Scientist: A glutamate sits beside exposed hydrophobic side chains on the strands of this target, an FAD/NAD(P)-binding domain-containing protein from Actinomycetota.

The target's sequence is: MFRTLPFPFDGHRFPDALGAVVQRTVLDGTEPAREVVHFSDGSWAIGDGVSDPNLPGAAVATHIWHAIAQNSSIAGLAQMPPGSLARRPGPGEPWQVTALAEDDD

The starting minibinder, 93 residues long, is: PRRFRFMKLFADLFQLLAEYIPSEDDFDELMRNQDEIMEELKREIAERVAAGESFNYDIDLDEEEIRLYVRIFRRGRLIARFSVNLRDYLLYQ

Backbone model:
């Protein structure tokens, strides 16, 4: 069972039990992860940066380590603060971290 | 941003279920049905908000009924509310 867990994480590592919402294209390896989001409330999401995450069945809540297994560089983002977005153009490129823009409607 | 809106909604849903559903078996069954639950949420939102238009929301769980309550806001004004009966998904084991 995956969970929400308090930040900062022990040892600066993603806990094994940590849950995230992950695009299926990342989980199945069809696309690399290009976006990692640490929302202000402490939740995490991981996307491919290119396909529409709003399509039916496009994303699942699961253990974050499934995404890390396909994209090991995500492990280096374990200290990224809440309210942040990491983006990269593709695998082998460094992650660039910015503040996550608020959506105030 | 809009690209992450439904991923955030999904994360909010998962967080409510993880915190307030005491049975691990019930939590696992709801997660097994997560695609259907998210599609129901998207359909309900689509009835109230035109595609491409921005909105905010809040969600809350009634743990006795296992029912999700959703409010939809545009420009800070409440424009709709609805609920989703999550207990129905526990009957499809």
């Amino acid at each position: 069972m995956f969970r929400t867990l308090p930040f900062p994480f022990d040892g600066h590592r993603f806990p094994d039990a940590l849950g995230a919402v992950v695009q299926r294209t990342v989980l199945d390896g069809t696309e690399p992860a290009r976006e990692v989001v640490h929302f202000s409330d402490g939740s995490w999401a991981i996307g491919d940066g290119v396909s529409d995450p709003n399509l039916p069945g496009a994303a699942v809540a699961t253990h974050i380590w499934h995404a890390i297994a396909q994209n090991s560089s995500i492990a280096g983002l374990a200290q990224m603060p809440p309210g942040s977005l990491a983006r990269r153009p593709g695998p082998g490129e460094p992650w660039q971290v910015t503040a996550l823009a608020e959506d105030d409607d | 941003p809009r690209r992450f809106r439904f991923m955030k909604l999904f994360a909010d849903l998962f967080q409510l279920l993880a915190e307030y559903i005491p049975s691990e078996d019930d939590f696992d069954e709801l997660m097994r049905n997560q695609d259907e639950i998210m599609e129901e949420l998207k359909r309900e939102i689509a009835e109230r908000v035109a595609a491409g238009e921005s909105f905010n929301y809040d969600i809350d769980l009634d743990e006795e009924e296992i029912r999700l309550y959703v409010r939809i806001f545009r420009r800070g004004r409440l424009i709709a509310r609805f609920s989703v009966n999550l207990r129905d998904y526990l009957l499809y084991q």

What kind of evidence do we have?

Colleague: Every structure and outcome here is computed, with no binding measured. Each trial mutates the best design so far and is compared with it.

Scientist: Could M7->Y with E39->F cost the binder some of its grip?

Colleague: Yes, the predicted grip loosens. On the binder's first helix, Y7 keeps most of methionine's packing and adds hydrogen bonds to target Q23 and E35. On the second helix, position 39 loses target P56. Either mutation could be responsible.

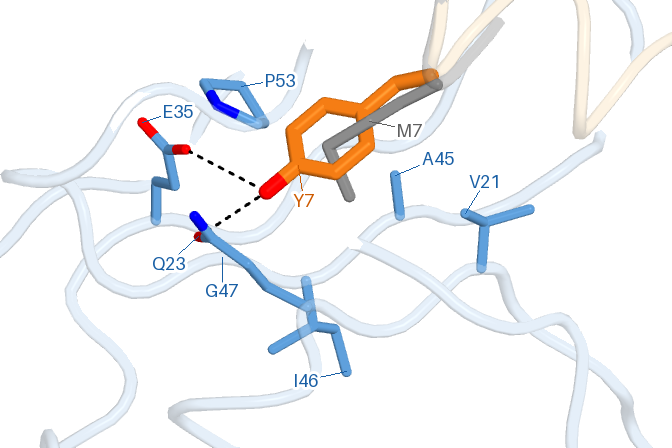
M7->Y near target V21, Q23 and E35, with the old side chain gray, the new one orange and target residues blue. These views use one predicted model apiece and draw its polar contacts as dashes; a bond that most other predictions lack is treated as absent in the text.

Scientist: Is Q15->M likely to reinforce the interaction?

Colleague: No, it's likely left as is. This first-helix position still rests against target T4 and now reaches S43, with no evident benefit.

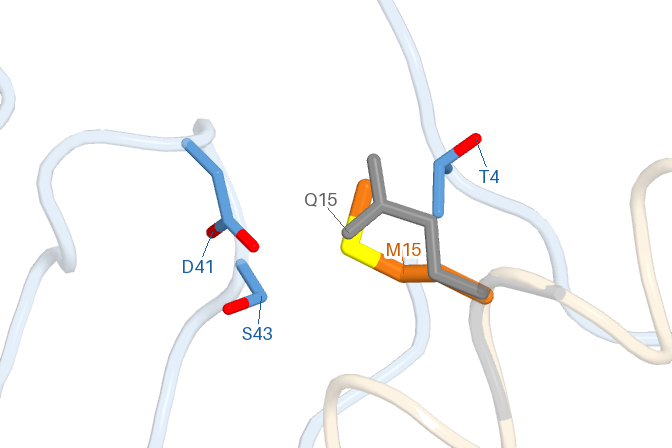
Q15->M beside target T4 and S43.

Scientist: What's the binding outcome of M31->F?

Colleague: No meaningful shift is predicted. This second-helix residue trades target F2 for A61, perhaps swapping one hydrophobic contact for an equivalent one.

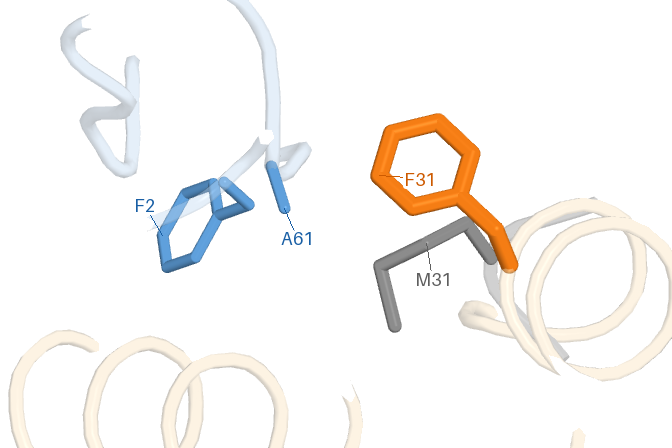
M31->F with target F2 and A61.

Scientist: Could R3->L with M31->V weaken the binder's hold?

Colleague: Yes, the modelled hold weakens greatly. In the binder's opening loop, R3 forms salt bridges with target E35 and D48 and a hydrogen bond to the S51 backbone. Leucine makes no lasting contact there, while binder V31 still meets target F2.

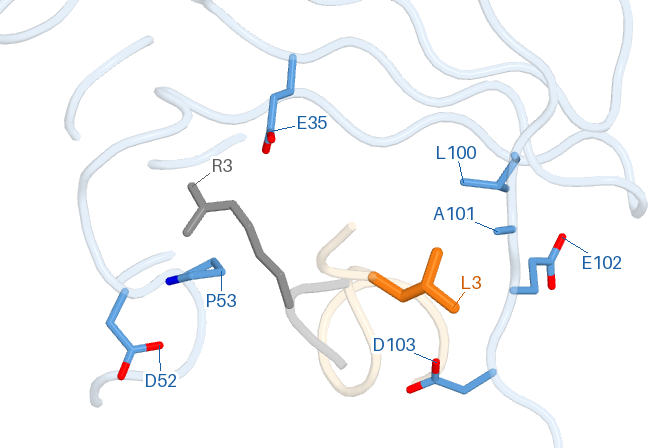
R3->L near target E35 and P53.

Scientist: Is R3->L alone likely to reinforce the interaction?

Colleague: No, it's likely undermined. Leucine touches target E35 but cannot replace arginine's polar bonds in this acidic patch. The loss is smaller than with the pair, suggesting that M31->V adds harm in that combination.

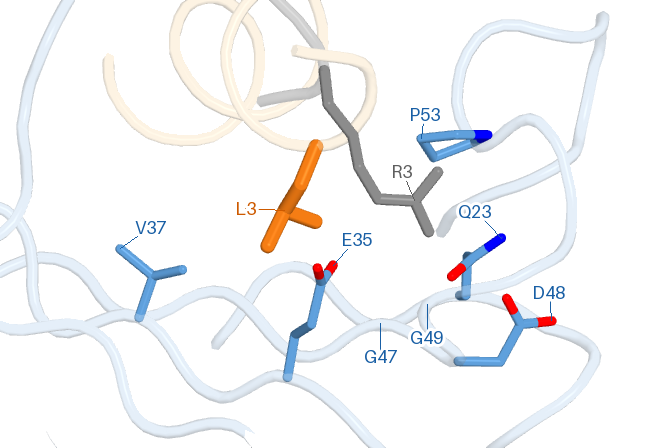
R3->L with target E35, D48 and G49.

Scientist: What does K42->M do for binding?

Colleague: An improvement is predicted, and the mutation is carried forward. From the second helix, lysine hydrogen-bonds to the backbone of target N54 and L55, whereas methionine lies against L55 and P56. A nonpolar side chain may better suit that leucine and proline surface.

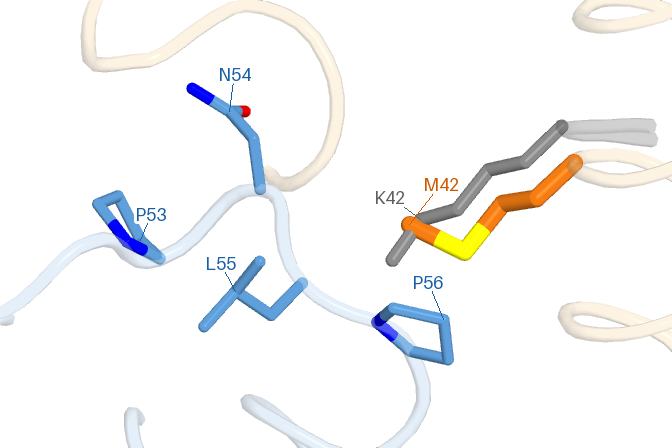
K42->M beside target N54, L55 and P56.

Scientist: Could S54->G cost some grip?

Colleague: No, the computed grip stays as before. This binder loop gives up a hydrogen bond to D105 at the target's tail, so that bond seems dispensable.

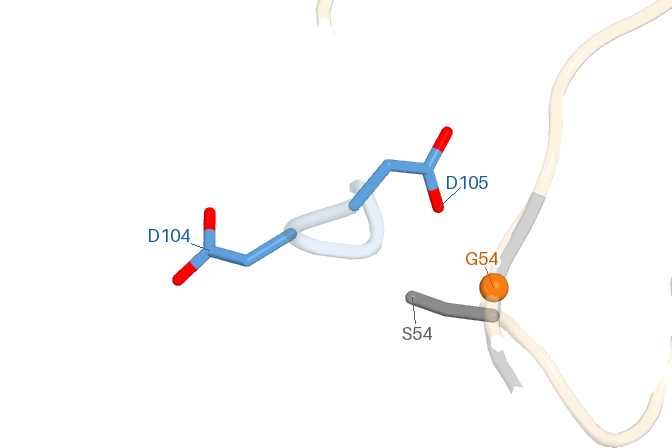
S54->G near target D104 and D105.

Scientist: Is Q34->V likely to strengthen the interaction?

Colleague: No, it's predicted to be far weaker. On the second helix, glutamine nestles against target V60 and A61 and hydrogen-bonds to the A61 backbone. Valine keeps none of this, presumably because its side chain is shorter and has no polar group.

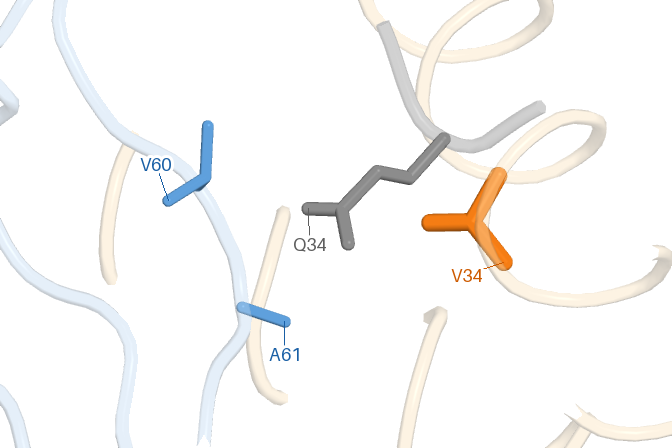
Q34->V with target V60 and A61.

Scientist: What's the binding outcome of F6->K?

Colleague: A predicted reduction. On the first helix, lysine keeps the contacts with target N54 and adds a hydrogen bond to the L55 backbone. However, binder M42 loses target P56, which may outweigh the new bond.

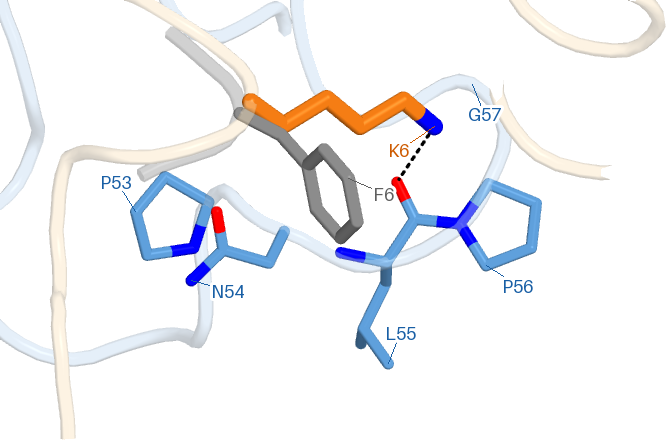
F6->K near target N54, L55 and P56.

Scientist: Could R3->E with F73->Y loosen the grip?

Colleague: Yes, it's expected to loosen. Binder E3 gains a salt bridge with target R87 but forfeits those with E35 and D48. Position 73, on a binder strand, only grazes target D105 either way. The charge reversal is the likelier cause, though it isn't isolated.

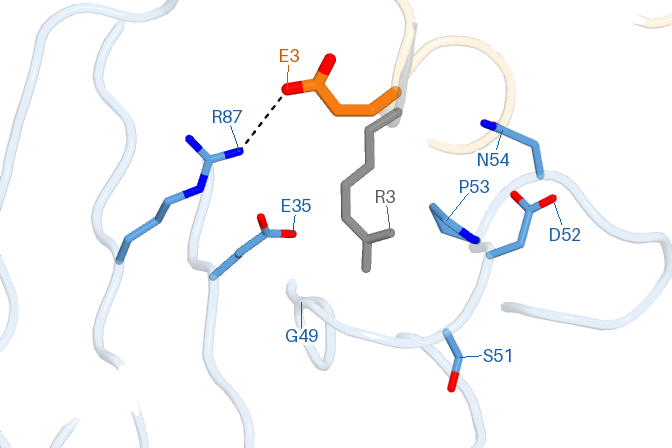
R3->E with target E35, N54 and R87.

Scientist: Is the interaction likely to be reinforced by F4->A with D35->V?

Colleague: No, it's likely unchanged. In the opening loop, alanine touches target P53 instead of the patch around V37, F39, L85 and L100. Binder position 35 loses its salt bridge to target R24, and binder R3 loses its bridge to target E35. The contacts don't explain why so much loss is tolerated.

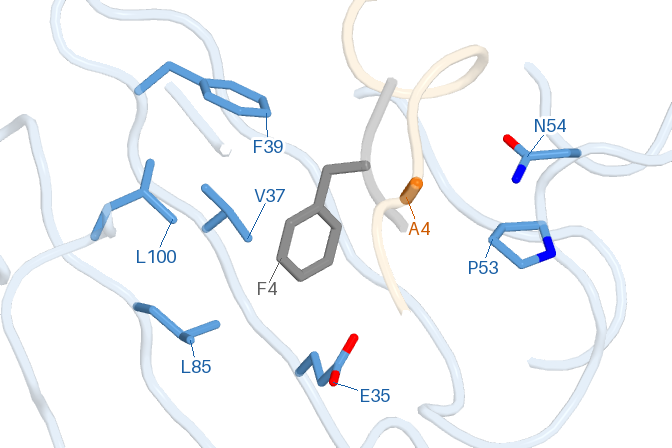
F4->A among target V37, F39, P53 and L85.

Scientist: How does binding respond to F55->R?

Colleague: No real shift is predicted. Either side chain in this binder loop only brushes target D105, so the new charge forms no salt bridge.

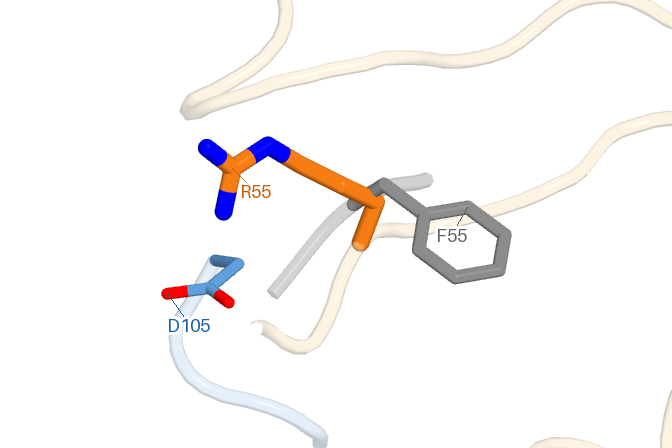
F55->R near target D105.

Scientist: Could P1->F with K8->L cost the binder some hold?

Colleague: Yes, the modelled hold slackens. The binder's first residue loses target L100. On the first helix, L8 still meets target F39 but cannot make lysine's salt bridge to D41. Either loss might matter.

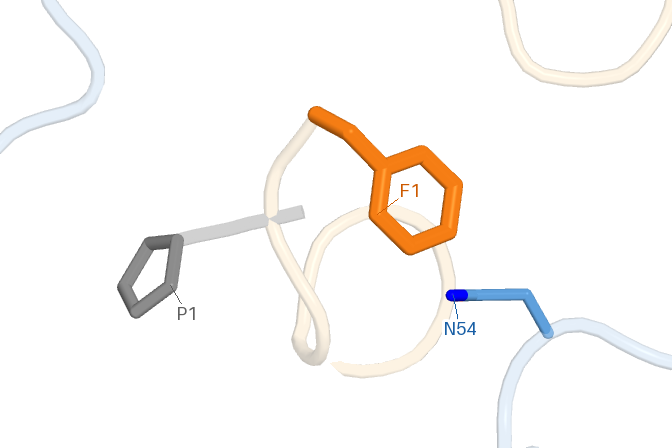
P1->F near target N54, with the old binder laid onto the new pose.

Scientist: Is F10->Q with D12->G likely to reinforce the interaction?

Colleague: Yes, it's likely reinforced, and both first-helix mutations are carried forward. Glutamine gives up some of phenylalanine's packing but stays against target V21 and hydrogen-bonds to the A59 backbone. Glycine removes a negative charge near target D41, although binder K8 also loses its salt bridge there. The gain could come from the new bond, reduced repulsion or both.

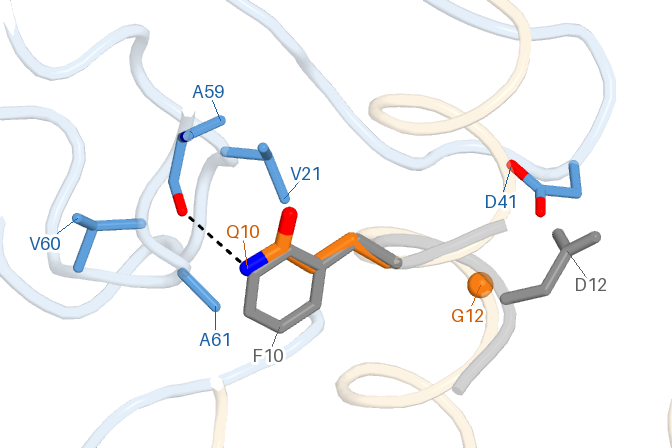
F10->Q and D12->G with target V21, D41 and A59.

Scientist: What's the binding outcome of F6->Y with S54->G?

Colleague: No meaningful change is computed. Tyrosine keeps phenylalanine's contacts with target N54, and its hydroxyl adds no bond to the target. Glycine only skims the target's tail.

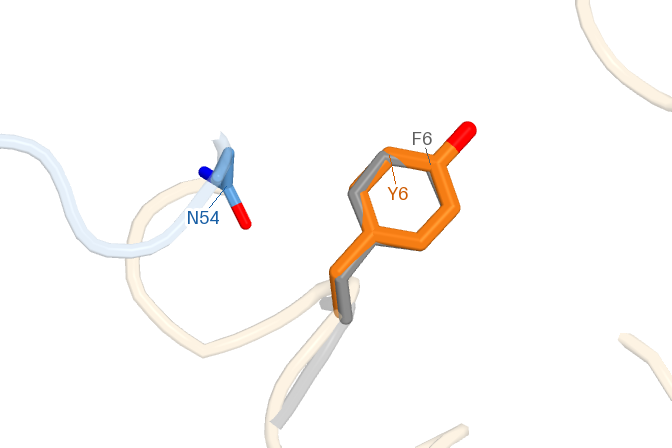
F6->Y beside target N54.

Scientist: Could S54->G alone now cost any grip?

Colleague: No, the predicted grip holds steady. Neighbouring binder residues F55 and N56 gain contacts with target D104 and D105 respectively, but this loop again seems to contribute little.

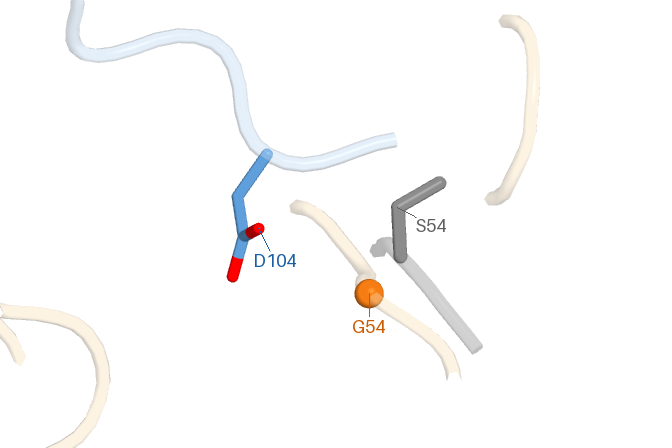
S54->G near target D104.

Scientist: Is F6->Y with Q15->R likely to strengthen the interaction?

Colleague: No, it's likely left as is. Tyrosine again preserves the contacts with target N54. Arginine stays on target T4 and replaces glutamine's hydrogen bond to the D41 backbone with a salt bridge to that residue, perhaps an even exchange.

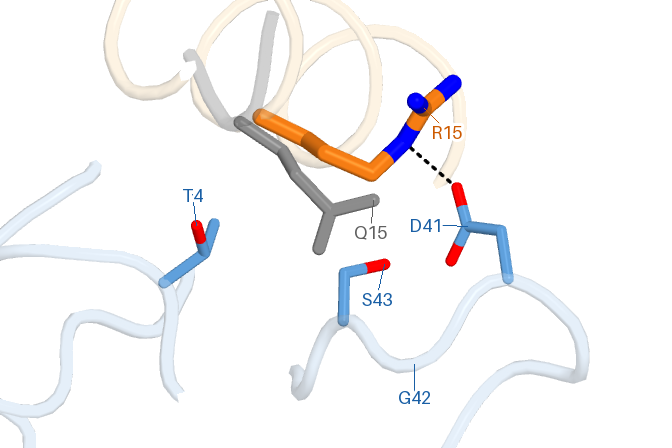
Q15->R with target T4 and D41.

Scientist: Which design comes out best overall?

Colleague: The one carrying K42->M, F10->Q and D12->G. It's predicted to bind far better than the starting design, with a confidently modelled interface.

Its sequence is: PRRFRFMKLQAGLFQLLAEYIPSEDDFDELMRNQDEIMEELMREIAERVAAGESFNYDIDLDEEEIRLYVRIFRRGRLIARFSVNLRDYLLYQ

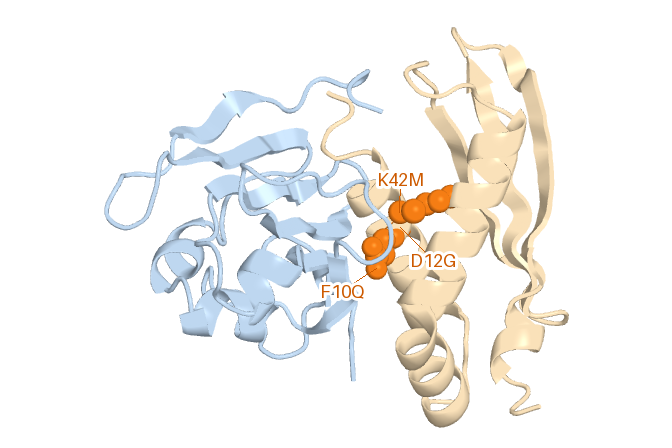
The final complex, with the target pale blue, the binder pale orange and the side chains that differ from the start as orange spheres.

Scientist: So what does this target want from a binder?

Colleague: The predictions favor arginine at binder position 3, facing target E35 and D48, and glutamine at binder position 34, reaching the backbone of target A61. They prefer methionine at binder position 42, against target P56. They also favor glutamine at 10 together with glycine at 12, which offers a hydrogen bond to target A59 and removes an acid beside target D41.

Around these, binder M7, F14, F27 and M31 supply hydrophobic packing, though their separate contributions aren't established. Binder position 6 does better with either aromatic residue tried than with lysine, while positions 15, 54 and 55 tolerate the changes tried.

The predictions argue against leucine at binder position 3, probably an acid there too, and valine at 34. They also caution against judging a mutation by the bonds it adds, since a new hydrogen bond or salt bridge often comes with no gain overall.